We start with a minibinder of 65 residues that lays two helices against a glycoside hydrolase family 19 protein from Gammaproteobacteria. Every structure and binding outcome here is a computational prediction, and none comes from an assay.

The target, possibly one domain of a larger protein, is: QVGHESAQLTRLVENLNYSAQGLANIWPSRYRGADGRPNALALNLARHPEAIANNTYANRNGNGDESSGDGWRFRGRGLLQITGRKNYRAAGAGLGLPLEAEPELLEQPEQAARSSAWWWAAHGLNGLADSGRFALITRTINGGMNGQVERLELWGRAKAVLS

The starting binder is: MSEMAELLVLVLEQAIQQAREARREWRRNPDSGEARHDFDKKIESLSRTTVALREELIRVAEEAQ

Structure prediction before any mutation:
């Protein structure tokens, strides 16, 4: 269910518009108070995606601190959600694109696909291609067989290309 | 098969592996909101990649006519 509703290519940018309770549920060490409810930080940041990104992603993946703005600037983009200044720099070097200076380029569908594929090729994906577990994950995710024959056919063709 | 379709196949394989890994982590930590959230995001990535590959294969088939 969830996967089908979020499958549109135009939705290649991470959505960070969380409620205070959502923040507390996802990142309790950062956003949940001693009483189990959202703390003051969560209440202040709720429904402000840029502030949430800069607080949550500060000092991760080569980002600067919260005041740098890097969390929002280098939020997840593309099919595999490349995240963080360091990873944008690496993807840019591999693709010959100025992704650290212009991270928004990953919002274009073709460039998002190329950067994600590059990322995995550069980081050693080759051995993972032989898994036959695609059908099991698809059944678990979809709760049924809707669309699954097409996915299995695509997976079979993919395995033949990679052999 | 187009170069784009071949690249999308590699991305799809990684999206599947990431979803499997996220599910295993969530099962090890069933009360973790972060683990569940991470799994949900990997499912979204898998879905986006599946649609992208399907649309590319349709485009390639239409061009072959």
């Amino acid at each position: 269910q969830v996967g089908h509703e979020s499958a549109q290519l135009t939705r290649l940018v991470e959505n960070l518009n969380y409620s205070a309770q959502g923040l507390a549920n996802i990142w309790p060490s950062r956003y949940r108070g001693a009483d189990g409810r959202p703390n003051a930080l969560a209440l202040n940041l709720a429904r402000h995606p840029e502030a949430i990104a800069n607080n949550t992603y500060a000092n991760r993946n080569g980002n600067g601190d919260e005041s740098s703005g890097d969390g929002w600037r280098f939020r997840g983009r593309g099919l595999l959600q490349i995240t963080g200044r360091k990873n944008y720099r690496a993807a840019g070097a591999g693709l010959g694109l100025p992704l650290e200076a212009e991270p928004e380029l990953l919002e274009q569908p073709e460039q998002a696909a190329r950067s994600s594929a590059w990322w995995w090729a550069a980081h050693g994906l080759n051995g993972l291609a032989d898994s036959g577990r695609f059908a099991l994950i698809t059944r678990t995710i979809n709760g049924g067989m809707n669309g699954q024959v097409e996915r299995l056919e695509l997976w079979g063709r993919a395995k033949a290309v990679l052999s | 098969m187009s170069e784009m379709a071949e690249l999308l196949v590699l991305v799809l394989e990684q999206a599947i592996q990431q979803a499997r890994e996220a599910r295993r982590e969530w099962r090890r930590n069933p009360d973790s909101g972060e683990a569940r959230h991470d799994f949900d995001k990997k499912i979204e990535s898998l879905s986006r990649t599946t649609v992208a590959l399907r649309e590319e294969l349709i485009r390639v088939a239409e061009e072959a006519q």

The first helix makes mostly nonpolar contacts. Its V11 sits among target L79, L80, S116 and A117, and its Q14 lies against target L80 and W120. The second helix is more polar: H37 hydrogen-bonds to target Y18, K41 forms a salt bridge with target E14, and E34, S45 and R48 bond to the target's backbone. Each variant makes its replacements in the best binder so far, which we call the baseline.

The first variant, Q14K, is predicted to be neutral. Lysine keeps glutamine's contacts with target L80 and W120 and adds W119, plausibly through its long hydrocarbon stem. The binder moves and gains contacts with target L162 and R60, with no net benefit, so the baseline stays.

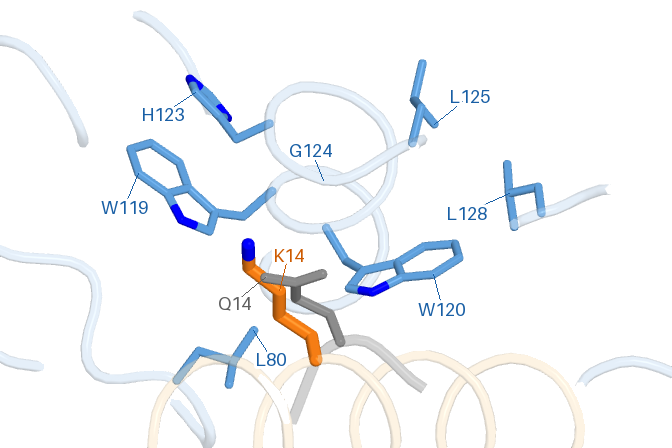
Binder Q14K is shown near target L80, W119 and W120, with the old side chain gray, the new one orange and target residues blue. In every panel, a dashed line is a polar contact in that particular model; the text counts only contacts that most of the models share.

Pairing E13W with R54G leaves predicted affinity about the same. Binder E13 rests against target A129, whereas the tryptophan, in a shifted binder, only grazes target R133. Position 54 has no lasting contact before or after. Neither replacement is kept.

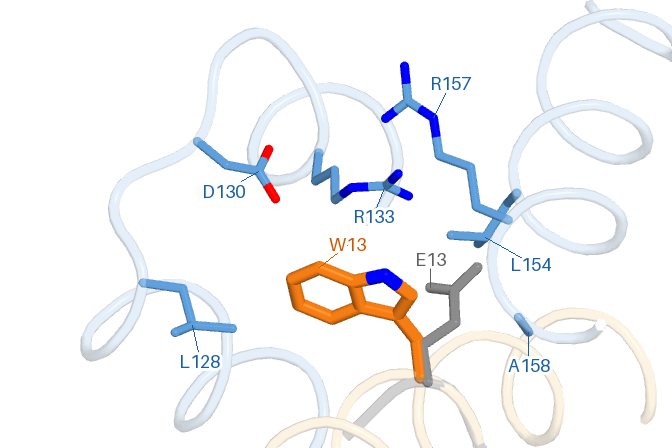
Binder E13W appears near target L128, R133 and R157, with the old binder overlaid on the new pose.

With I16H, the modelled interaction is essentially unchanged. Isoleucine touches target I137, and histidine finds no stable partner. The binder resettles and picks up contacts with target L154 and V161, which may offset the loss. We keep isoleucine.

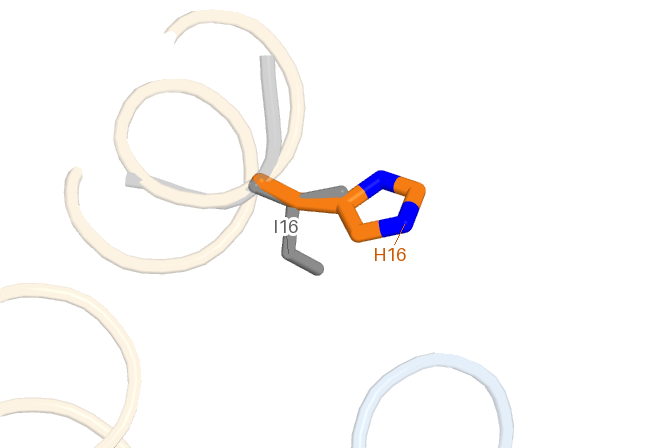
Binder I16H is shown with the old binder overlaid on the new pose and no target residue near enough to draw.

A15E is predicted to weaken binding severely. The alanine just brushes target L80, and with glutamate the binder cannot be placed reliably. A likely explanation is that a larger, charged group fits poorly beside this nonpolar surface, where it would shed water without finding a compensating partner. Alanine stays.

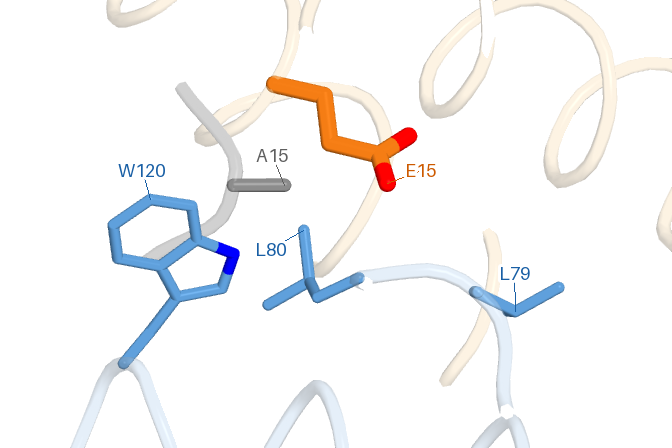
Binder A15E is shown with target L79, L80 and W120.

E44D is predicted to bind about as well as the baseline. The replacement shortens an acid on the second helix, and neither form holds on to the target. Contacts with target I137 and R60 appear elsewhere as the binder adjusts, but the starting design remains our baseline.

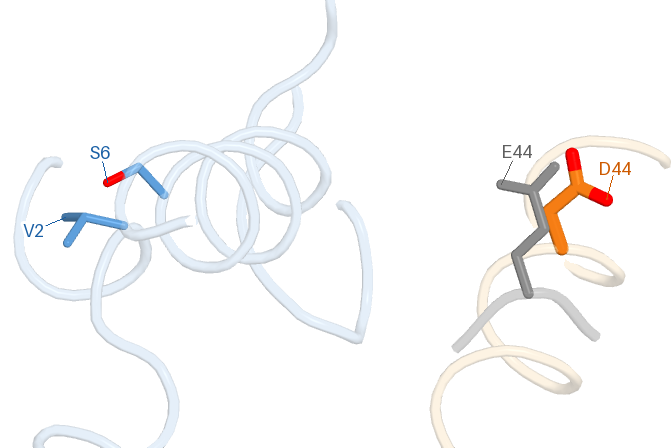
Binder E44D is shown with target V2 and S6.

One residue along, S45N is predicted to strengthen binding. Serine hydrogen-bonds to the backbone of target L79, while asparagine leans on target L80. The binder repositions, and its R48 takes over the bond to L79. Binder E6 and L7 also reach target T140 and R114, respectively. The benefit may come from this rearrangement as much as from the longer side chain. S45N enters the baseline.

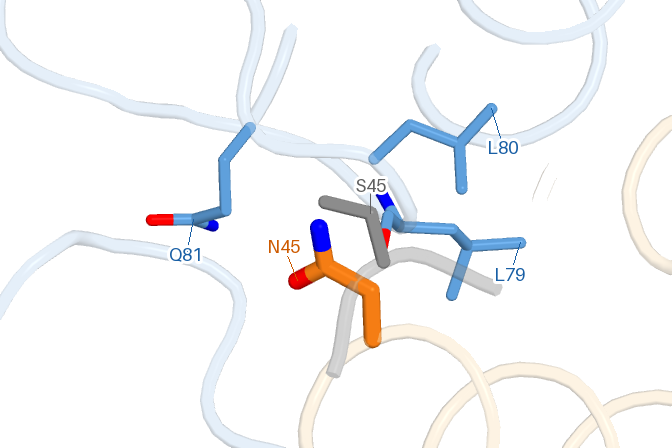
Binder S45N is shown beside target L79, L80 and Q81.

The combination of I16W and R48Y is predicted to be deleterious. The binder adopts a different placement, with tryptophan against target I137 where isoleucine only skimmed target V161. Tyrosine lies against target R11 but lacks arginine's hydrogen bonds to the backbone of target R11 and L79. Losing those bonds is a plausible cause, though the two replacements cannot be separated here. Both are dropped.

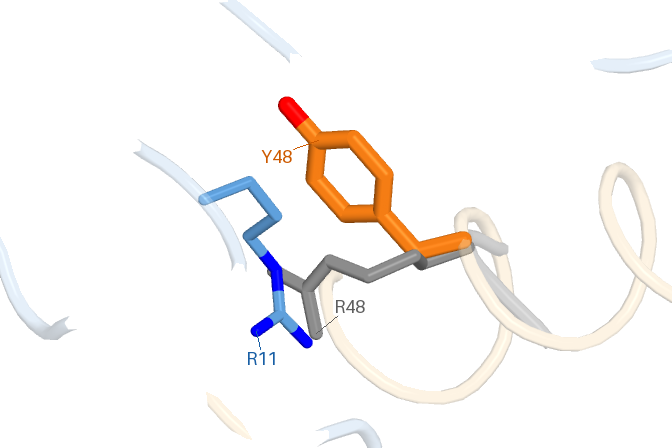
Binder R48Y appears beside target R11, with the old binder overlaid on the new pose.

With L12F and E34I together, predicted affinity is lower. Binder position 12 goes from no stable contact to a faint one with target L154. At position 34, glutamate's loose association with target N25, I26, W27 and R60 gives way to a contact with W27 and a bond between the main chains at I26. That looks useful locally, but binder E6 and L7 lose their contacts with target T140 and R114, which may outweigh it. The baseline stands.

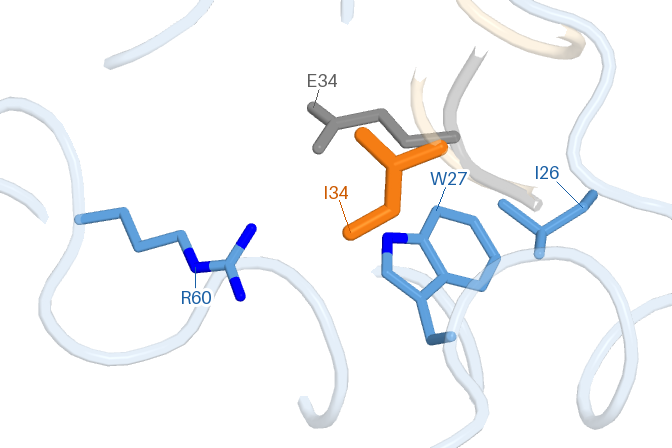
Binder E34I is shown with target I26, W27 and R60.

L7R is predicted to bind far worse. Leucine on the first helix nestles against target R114 and I141, and the arginine variant has no dependable placement. Bringing a positive charge next to target R114, while giving up a hydrophobic contact, probably accounts for this. Leucine is retained.

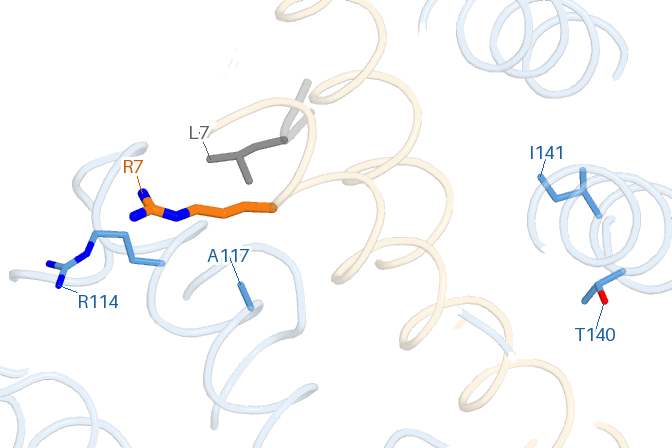
Binder L7R is shown with target R114, A117, T140 and I141.

When V11F and Q14M come together, the modelled interaction gets much weaker. In the baseline, valine fits among target L79, L80, S116 and A117, and glutamine touches target W120. The variant's position is too uncertain to give new contacts. We might suspect that phenylalanine overfills the valine's space, but methionine could contribute too. Neither goes forward.

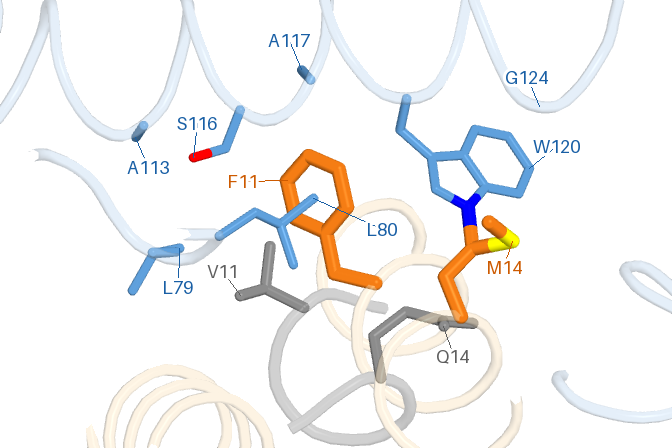
Binder V11F and Q14M are shown with target L79, L80, S116, A117 and W120.

Q14I is predicted to be beneficial. Where glutamine touches target W120, isoleucine engages both W120 and L80, although the binder moves and its E6 lets go of target T140. Lysine reached these residues in the starting design without a gain, so contact alone seems insufficient. A compact, wholly nonpolar side chain probably suits this leucine and tryptophan surface better. Q14I joins S45N in the baseline.

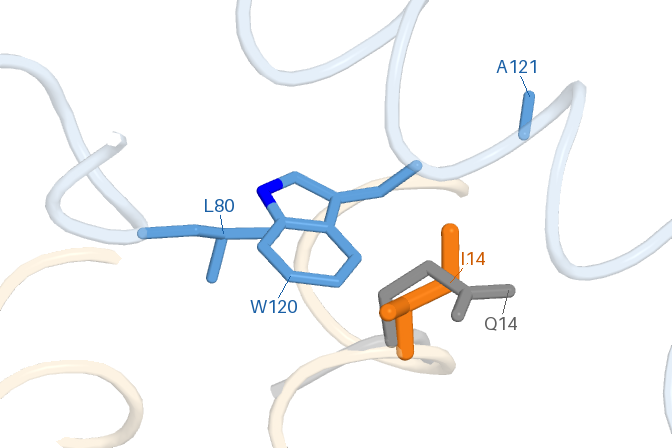
Binder Q14I appears with target L80, W120 and A121, with the old binder overlaid on the new pose.

N45S, which restores the original serine, is predicted to weaken binding. In this baseline, asparagine both touches target L80 and hydrogen-bonds to its backbone. Serine bonds to the backbone of target L79 instead, and the binder shifts. Asparagine is thus favored with either glutamine or isoleucine at binder position 14, perhaps because its reach suits this target loop. We keep it.

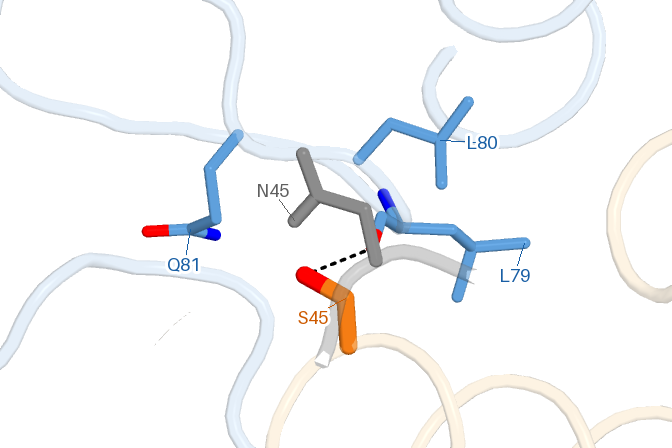
Binder N45S is shown beside target L79, L80 and Q81.

For Q17H with T49F, predicted affinity is much lower. Binder Q17 has no regular partner, T49 sits at the edge of target L79 and L80, and the variant yields no trustworthy arrangement. A phenyl ring may crowd that loop, although a role for histidine cannot be excluded. The baseline is unchanged.

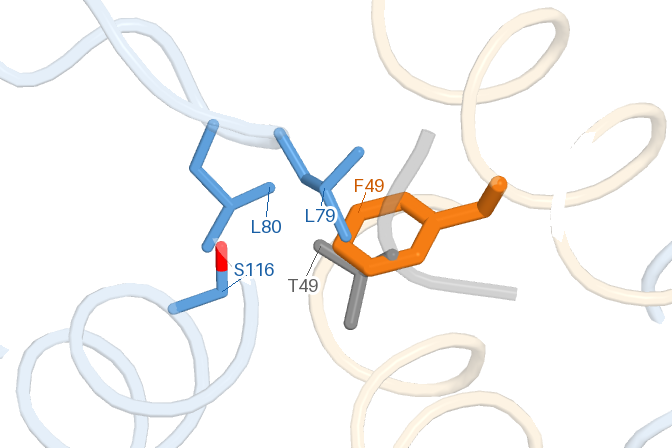
Binder T49F is shown with target L79, L80 and S116.

V11W is predicted to be strongly deleterious. Valine is enclosed by target L79, L80, S116 and A117, and with tryptophan no convincing placement emerges. This replacement comes alone, so it supports our suspicion that the site is too tight for an aromatic ring. Valine stays.

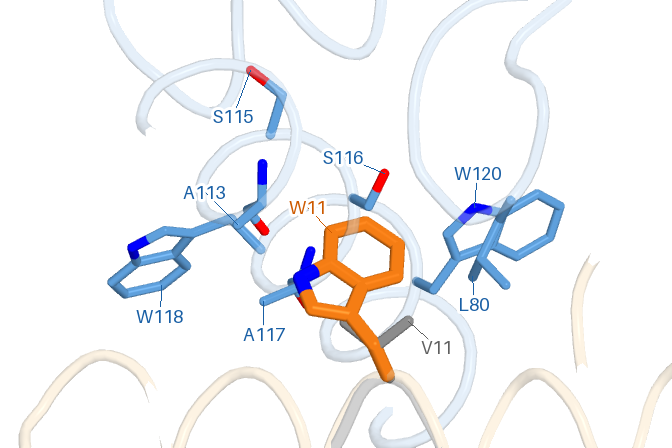
Binder V11W appears among target L80, A113, S116 and A117, with the variant overlaid on the earlier design's pose.

With Q17F and E55R, the modelled interaction gets stronger. Glutamine made no lasting contact, whereas phenylalanine lies across target L125, G127 and L128. Position 55 goes from a marginal contact with target Q8 to none that persists. Covering the nonpolar loop is the likelier source of the gain, but neither replacement is tested alone, and the charge reversal could matter at a distance. Both enter the baseline.

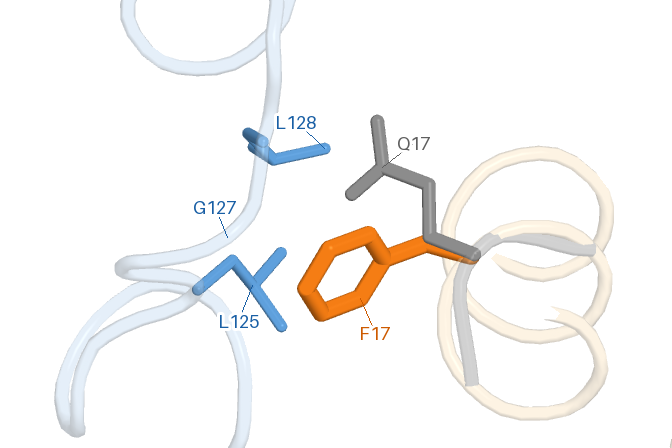
Binder Q17F appears with target L125, G127 and L128, with the old binder overlaid on the new pose.

The variant carrying V11A and H37F is predicted to bind worse. Alanine only skims target L79, L80 and S116, where valine sat firmly against L79, L80 and A117. Phenylalanine keeps histidine's contacts with target Y18 and I26 and adds W27, but cannot make the hydrogen bond to Y18. Elsewhere, contacts with target S116 and W119 appear, while a contact with target A158 and the salt bridge from binder E13 to target R157 disappear. An underfilled pocket, lost polar bonds or both could be responsible. Neither replacement is kept.

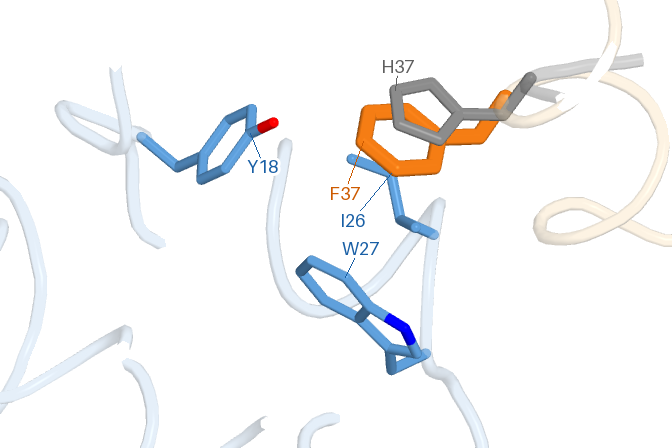
Binder H37F is shown with target Y18, I26 and W27.

R48L is predicted to weaken binding greatly. Arginine hydrogen-bonds to the backbone of target R11 and L79, bridging separate loops. Leucine touches target R11, L12 and L79, but its side chain cannot donate hydrogen bonds. As the binder moves, its N45 also loses the bond to target L80, and contacts with target T140 and A158 go. A new salt bridge from binder E44 to target R11 does not compensate. Arginine appears to anchor this region, and it stays.

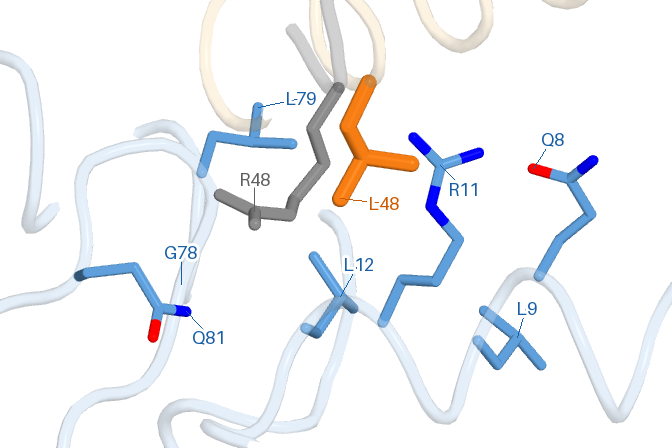
Binder R48L is shown with target R11, L12, L79 and Q81.

The best design overall therefore carries Q14I, Q17F, S45N and E55R. It is predicted to bind far better than the starting design, and its interface is modelled with confidence.

Its sequence is: MSEMAELLVLVLEIAIFQAREARREWRRNPDSGEARHDFDKKIENLSRTTVALRRELIRVAEEAQ

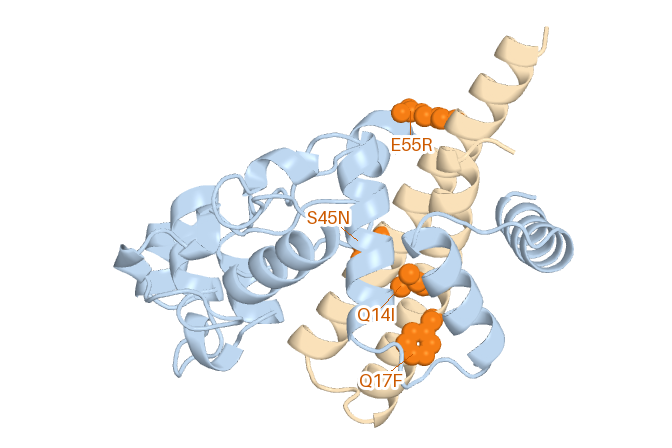
The final complex has the target in pale blue and the binder in pale orange, with side chains that differ from the start as orange spheres.

So what does this target want? On the binder's first helix, the predictions favor nonpolar side chains matched to the available space: valine at 11 against target L79, L80 and A117, isoleucine at 14 against target L80, W120 and L125, and probably phenylalanine at 17 over the neighboring loop. Acids flank this face, with binder E6 pairing with target R151 and binder E13 with target R133 and R157, though no variant establishes that they are required.

On the second helix, the predictions favor hydrogen bonds to the target's loop backbones, above all from arginine at 48 and asparagine at 45. Binder H37, E34 and K41 add polar links to target Y18, R60 and E14, respectively, with less evidence for their individual worth.

The clearest things to avoid in the binder are arginine at 7, glutamate at 15, a bulky aromatic at 11 and a nonpolar residue at 48. Alanine at 11 and phenylalanine at 49 are suspect too, though each comes only in a pair. Overall, the predictions favor a binder that covers the target's open nonpolar surface, fits its tight spots without crowding, and keeps its hydrogen bonds to the loops.